Fitting a nanobody to the loops of RlpA

The chemical problem at this site is a surface of mixed character. Aromatic rings, acidic groups and arginines lie close together, mostly on loops, so a binder must cover nonpolar patches while accommodating charges of both signs. The target is the endolytic peptidoglycan transglycosylase RlpA from Pseudomonadota, and the binder is a nanobody.

Target sequence: MHWTGWLASGLALTCGIASADAATQGPKRFSGIAAFYDTNYAGRTASGERYDPNKFTAAHRTLPFGTRLRVVDTRTKRSVVVVINDRGPFTKGRVIDLSLAAAKALRMTTRGLIKVTAIEQPAAFTTAAKPQAR

Starting nanobody: QVQLVESGGGLVQAGGSLRLSCAASGIIFHNGRRAWYRQDPGKQRALVARIRYDGSLKYDDSVKGRFTISRDNAKNTVHLQMNSLKPEDTAVYYCNAKLGLRSPDYWGQGTQVTVSS

Backbone model:
Amino acid sequence: MHWTGWLASGLALTCGIASADAATQGPKRFSGIAAFYDTNYAGRTASGERYDPNKFTAAHRTLPFGTRLRVVDTRTKRSVVVVINDRGPFTKGRVIDLSLAAAKALRMTTRGLIKVTAIEQPAAFTTAAKPQAR
Amino acid sequence: QVQLVESGGGLVQAGGSLRLSCAASGIIFHNGRRAWYRQDPGKQRALVARIRYDGSLKYDDSVKGRFTISRDNAKNTVHLQMNSLKPEDTAVYYCNAKLGLRSPDYWGQGTQVTVSS
Repeated sequence: MHWTGWLASGLALTCGIASADAATQGPKRFSGIAAFYDTNYAGRTASGERYDPNKFTAAHRTLPFGTRLRVVDTRTKRSVVVVINDRGPFTKGRVIDLSLAAAKALRMTTRGLIKVTAIEQPAAFTTAAKPQAR
Repeated sequence: QVQLVESGGGLVQAGGSLRLSCAASGIIFHNGRRAWYRQDPGKQRALVARIRYDGSLKYDDSVKGRFTISRDNAKNTVHLQMNSLKPEDTAVYYCNAKLGLRSPDYWGQGTQVTVSS
């Protein structure tokens, strides 16, 4: 209901709006268990890119490829920004698989599994997003 | 549970056409690798056609120009249009999906295609 105060600039209000619409939803966020690419994975991710253990990437079941997430370890409060380029995990309770580099940045590789909150970020402007010619 | 279900197989005369379909349930496959394999008796499964997320295609040389793989993301299905069928195309055809690098391969139960001379 406090959200409707945000719409107060449009006081000639649409009757019956009691829920968020797309314009009033905050950044999507979710919580759960994070794992990581814990062995020498080789090959292409679901996006068609080759997996690069040194890039800050992640797998998610449904988020669009290219989505940026801030992933926060709920215990240590360390965070890292990753880009979704793969699909998974498919284990109940697990919500994201982190690249090796992202897992190292969170210092979570010995623990293997951590509780995280992931928060969608605005698209970053980058010059590194050139398509592979091959 | 993830399930892949093939349909559209059967008996057809040489030179004829069939359209195979693979419906997926339990998970949306629209962003993963989708493929068709076939298996002759006593042999290993062999790739027939594959489509990746970016739309890139690969065909076995024996089917190029005759077979077309396509994907309908809205229906979570993949198809194999098989034209100009030959008796050597007789096999069990399997639909395959791989969702991501850490996921297993998923397989359908297979559908028989028989091409009579």

Every structure and binding effect described here is a computational prediction, not a measurement. Numbering is sequential along each chain, not an antibody scheme. Each variant is made from, and compared with, the best design so far, called the template.

In the N31D, R52W variant, the binder's predicted hold on the target is stronger. In CDR1, Asp31 keeps asparagine's contact with target Phe65 and adds a salt bridge to target Arg87. In CDR2, Arg52 sits near the like charge of target Arg44, whereas Trp52 packs against that arginine and Gly48. Binder Ser56 also gains a hydrogen bond to Arg44. Either mutation plausibly suits these positive surroundings, and both enter the template.

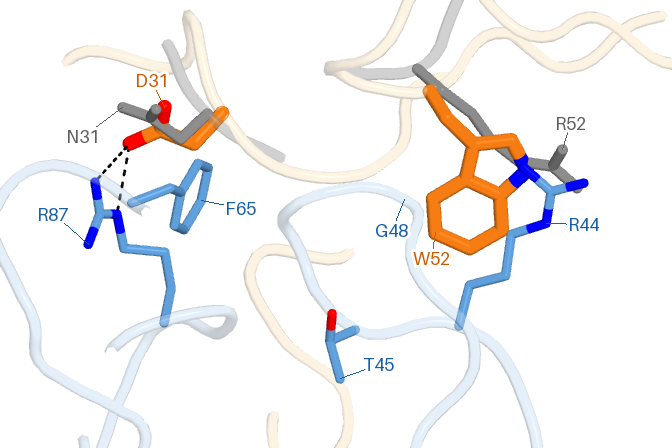
N31D and R52W with target Arg44, Phe65 and Arg87; old side chains are gray, new ones orange and target residues blue. Throughout, dashed lines are the polar contacts of just the one model drawn; the text goes by what most predictions agree on, which may be fewer bonds.

The W52E, R102T variant is a drop, predicted to bind far worse. No reliable binding pose emerges. The pair removes the new tryptophan and CDR3's Arg102, which forms salt bridges with target Asp38 and Asp97, hydrogen-bonds to Tyr41 and the Phe36 backbone, and lies against Tyr37. Either loss could matter.

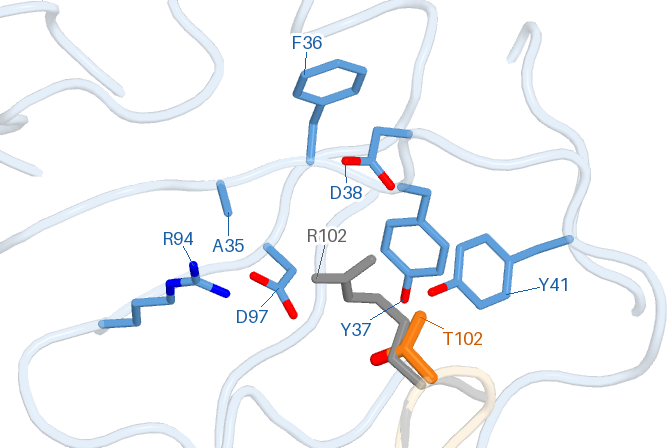
R102T with target Phe36, Tyr37, Asp38, Tyr41 and Asp97.

What S56Y with S103P produces is weaker predicted binding. Tyr56 rests on target Arg44 in place of serine's hydrogen bond. In CDR3, Ser103 lies against target Phe90, but Pro103 only grazes Tyr41. Binder Trp52 also leaves target Gly48. Proline may constrain the loop awkwardly, though its effect is not isolated.

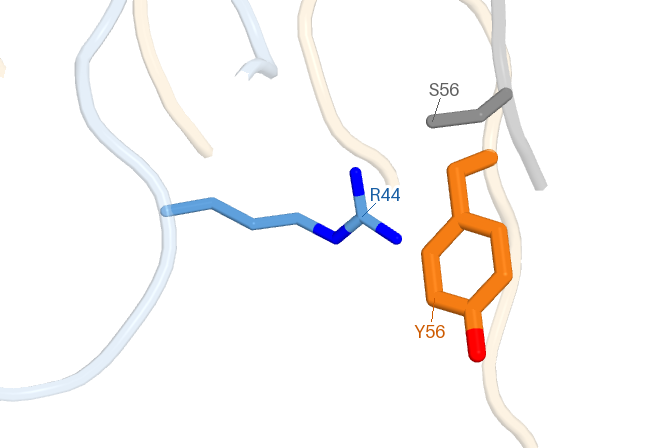
S56Y with target Arg44.

After S56Y and L101F, the binder is predicted to bind far more loosely. The model cannot place it confidently. In the template, CDR3's Leu101 nestles among target Tyr37, Tyr41, Gly43 and Tyr51, its backbone hydrogen-bonded to Asp86. A rigid ring may fit there poorly, but Tyr56 is also a suspect.

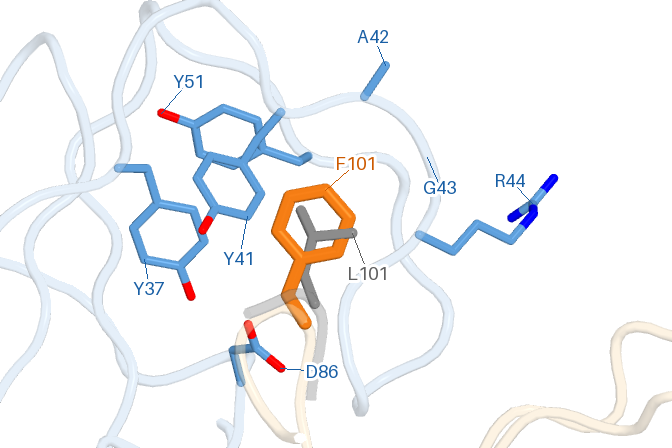
L101F with target Tyr37, Tyr41, Tyr51 and Asp86.

In the R102S variant, the modelled hold on the target is weaker. Ser102 touches only target Tyr41, and arginine's salt bridges and hydrogen bonds are gone. This lone mutation suggests that reaching the target's aspartates takes a long, positive side chain.

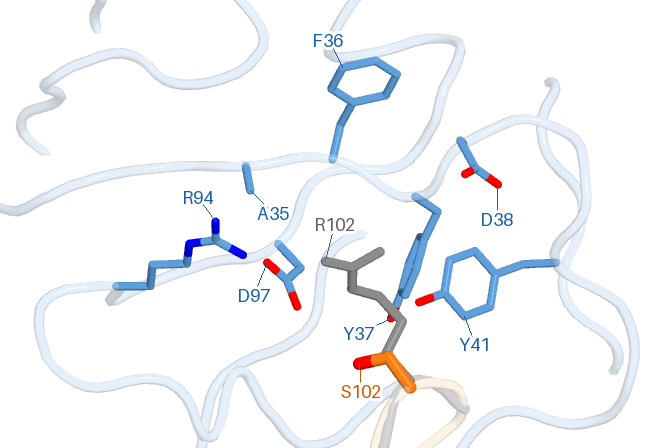
R102S with target Asp38, Tyr41 and Asp97.

The D31R, L99W variant is set aside, with worse predicted binding. Arg31 replaces the salt bridge to target Arg87 with a like charge and loses the Phe65 contact. In CDR3, Trp99 packs against target Phe90 as leucine does. Repulsion is the readier explanation, although the larger ring may contribute.

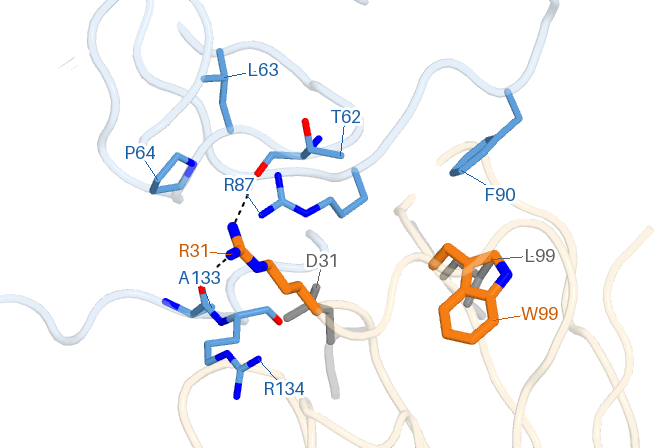
D31R and L99W with target Arg87 and Phe90.

What L99I produces is essentially unaltered predicted binding. Isoleucine still meets target Phe90, so this nonpolar contact seems tolerant of different branching. Binder Trp52 slips off target Gly48 at no evident cost. The template stays.

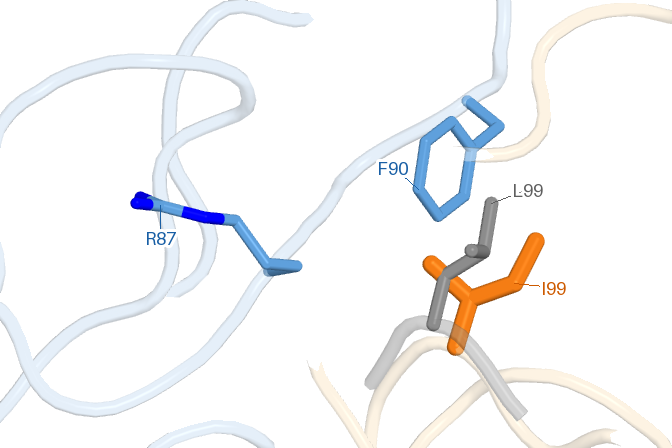
L99I with target Arg87 and Phe90.

After G32Y and G100H, the binder is expected to bind much more loosely. No dependable pose is found. In the template, CDR1's Gly32 makes a backbone hydrogen bond with target Ala46, while CDR3's Gly100 brushes Ala46, Asp86 and Arg87. Rings at either position may crowd the interface or disfavor a backbone shape that glycine allows.

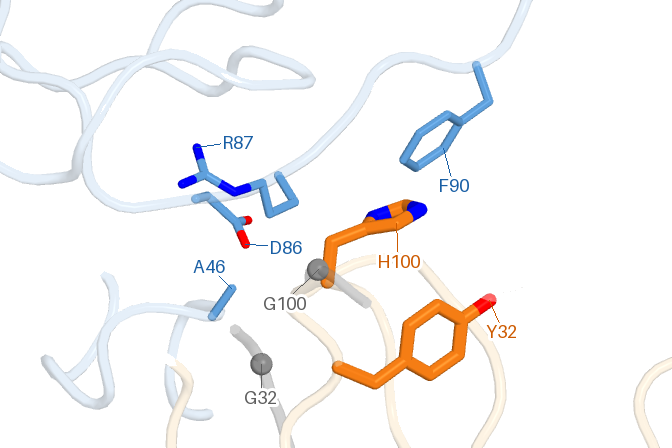
G32Y and G100H with target Ala46, Asp86 and Arg87.

In the Y53F, G100K variant, the computed hold is far weaker. Again the pose is uncertain. CDR2's Tyr53, which lies against target Ser47 and Phe65, loses only its hydroxyl, whereas lysine brings length and positive charge near target Arg87. That makes position 100 the likelier cause, without proving it.

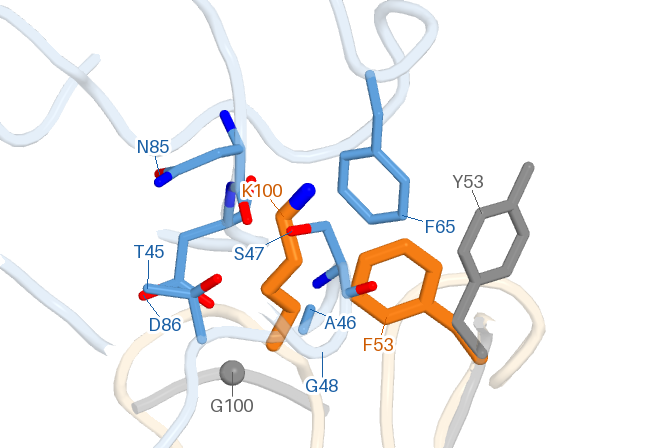
Y53F and G100K, laid onto the earlier design's pose, with target Ser47, Phe65 and Asp86.

The D54Y, R102L variant is dropped, as it is predicted to bind worse. In CDR2, Tyr54 packs against target Ser47 and Gly48, which aspartate only skims, while binder Ser56 loses its bond to target Arg44. Leu102 retains contact with target Tyr37 and Tyr41 but cannot pair with the aspartates. Nonpolar packing apparently does not replace arginine's polar network.

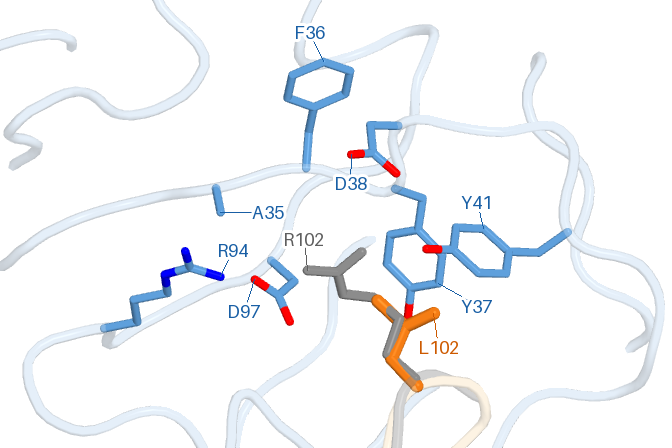
R102L with target Tyr37, Asp38, Tyr41 and Asp97.

What Y53R with L99V produces is about the same predicted binding. Arg53 covers target Ser47 and Phe65 as tyrosine does, and Val99 still reaches target Phe90. Binder Trp52 again leaves target Gly48. Both positions appear flexible in their requirements, but neither mutation is kept.

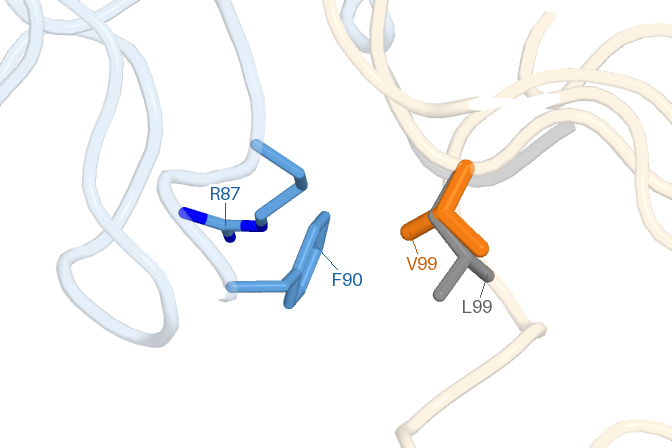
L99V with target Arg87 and Phe90.

After W52N and G100S, the binder is predicted to bind more loosely. Asn52 has no stable contact, giving up tryptophan's packing on target Arg44 and Gly48. Ser100 gains packing and a hydrogen bond to the backbone of target Arg87. Meanwhile binder Tyr53 shifts from target Ser47 and Phe65 to Arg44, Thr45 and Ala46, and binder Ser56 loses its hydrogen bond. The rearrangement around CDR2 may outweigh the new bond.

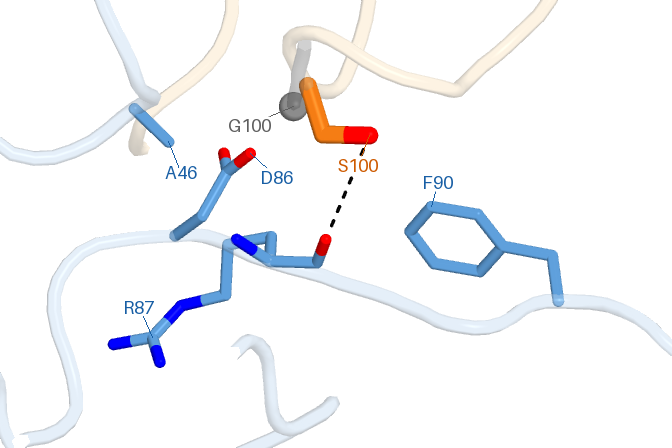
G100S with target Ala46, Asp86 and Arg87.

In the G32A, R102V variant, the predicted hold is weaker. Ala32 loses glycine's backbone bond to target Ala46, and Val102 keeps only a contact with target Tyr41. Since replacing Arg102 with serine is harmful on its own, the missing arginine could explain this without any cost from alanine.

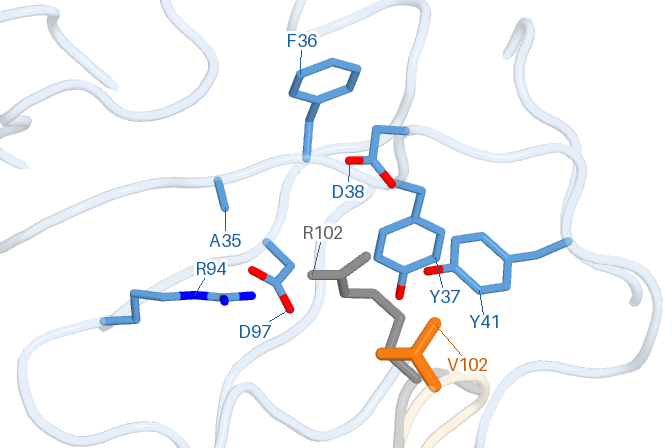
R102V with target Asp38, Tyr41 and Asp97.

The D54N, S56V variant is a keeper, predicted to bind better. Where Asp54 makes only glancing contact, Asn54 settles against target Ser47 and Gly48 and hydrogen-bonds to the backbone of each. Val56 trades serine's hydrogen bond for packing on target Arg44, and binder Leu101 gains contact with target Thr45. A neutral amide may suit this stretch of backbone better than a carboxylate, though the credit cannot be divided. Both mutations join the template.

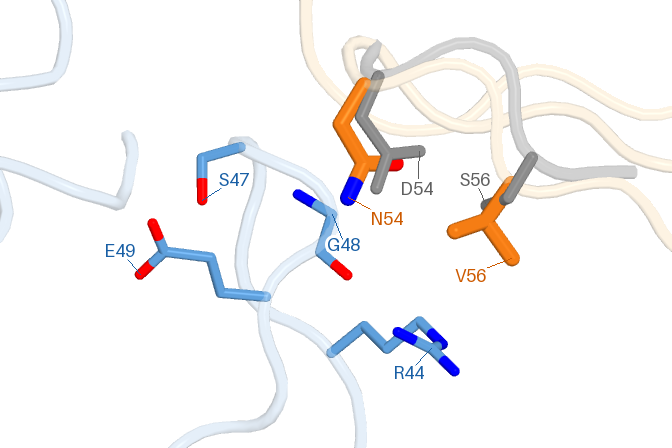
D54N and S56V with target Arg44, Ser47 and Gly48.

What R102Y produces is far weaker predicted binding. Tyr102 touches target Tyr41 but reproduces none of arginine's bonds to Phe36, Asp38, Tyr41 or Asp97. Size and a hydroxyl seem poor substitutes for a positive group that donates hydrogen bonds in several directions.

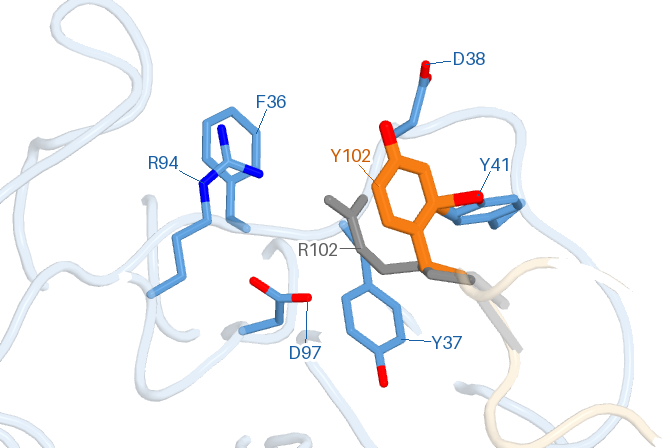
R102Y with target Phe36, Asp38, Tyr41 and Asp97.

After Y53H and L101H, the binder is expected to bind far more loosely. His53 preserves the contacts with target Ser47 and Phe65. His101 stays against target Tyr37 and Tyr41 but exchanges leucine's Thr45 and Tyr51 contacts and backbone bond to Asp86 for packing on Asp86 and Asp97 and a hydrogen bond to Asp97. Binder Arg102 loses its contacts with target Tyr37 and Tyr41, suggesting that the polar ring unsettles its neighbor.

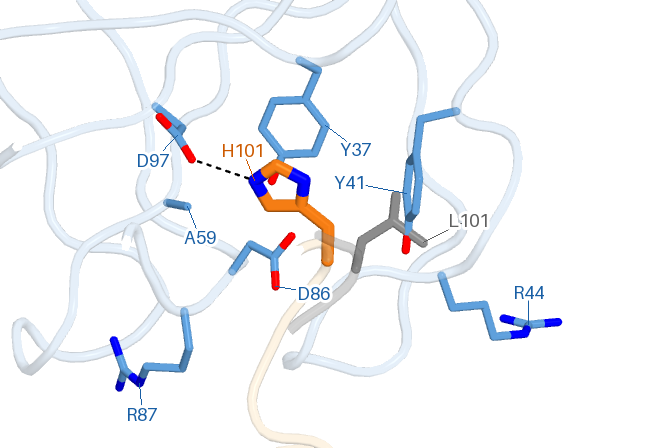
L101H with target Tyr37, Tyr41, Asp86 and Asp97.

In the G32A variant, the predicted hold on the target is stronger. The backbone bond to target Ala46 disappears and Ala32 makes no lasting contact, so the contacts do not explain the gain. Alanine may steady CDR1 by limiting its flexibility. It enters the template, and the result points to R102V as the liability in their earlier pairing.

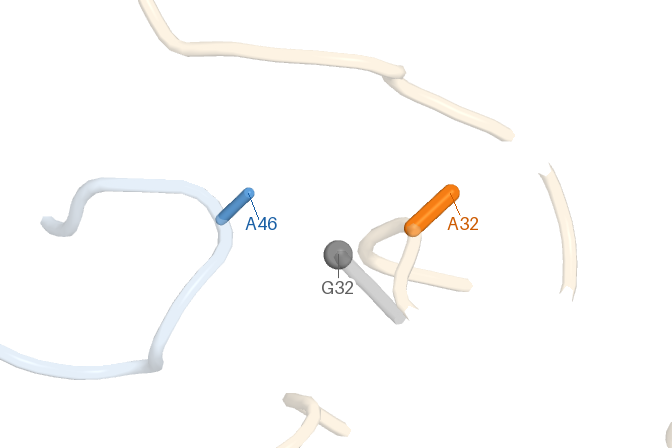
G32A with target Ala46.

The G100F, R102V variant is a drop, with far worse predicted binding. It yields no trustworthy pose. Phenylalanine adds bulk where glycine skims target Ala46, Asp86 and Arg87, while valine removes arginine's salt bridges. The two liabilities may compound.

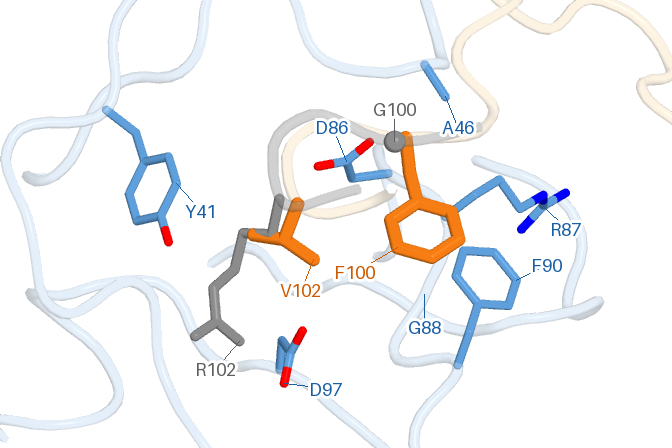
G100F and R102V, laid onto the earlier design's pose, with target Tyr41, Asp86, Arg87 and Asp97.

The best design carries N31D, G32A, R52W, D54N and S56V. It is predicted to bind far better than the starting nanobody, and its interface is modelled with confidence.

Final nanobody: QVQLVESGGGLVQAGGSLRLSCAASGIIFHDARRAWYRQDPGKQRALVARIWYNGVLKYDDSVKGRFTISRDNAKNTVHLQMNSLKPEDTAVYYCNAKLGLRSPDYWGQGTQVTVSS

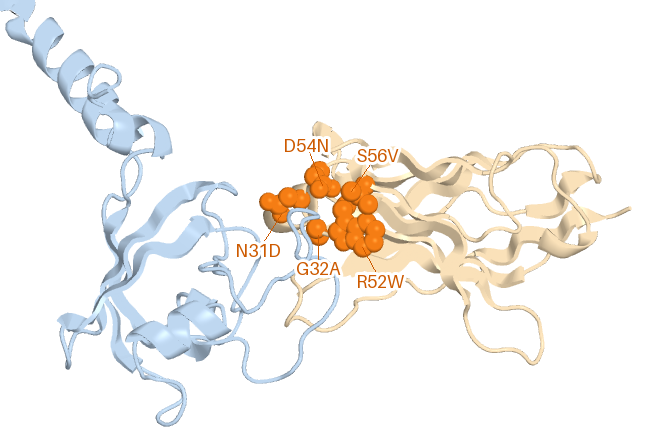
The final complex, with the target pale blue, the binder pale orange and side chains that differ from the start as orange spheres.

Against this target, the predictions favor a CDR3 anchored by Arg102, paired with target Asp38 and Asp97, and by Leu101 among the target's tyrosines. Every variant replacing either fares worse, with single mutations confirming the effect only at 102. Binder position 99 accepts leucine, isoleucine or valine against target Phe90, which Ser103 also touches. Glycine remains the safest choice at 100, although its replacements are tested only in pairs.

In the other loops, the predictions favor Asp31 opposite target Arg87, Trp52 and Val56 against target Arg44, and Asn54 along the backbone of target Ser47 and Gly48, all as parts of paired mutations. Small Ala32 helps on its own, and position 53 can cover target Phe65 with tyrosine or arginine. The changes to avoid appear to be positive charge facing the target's arginines, bulky residues at 32 and 100, rings at 101 and, most clearly, the loss of Arg102.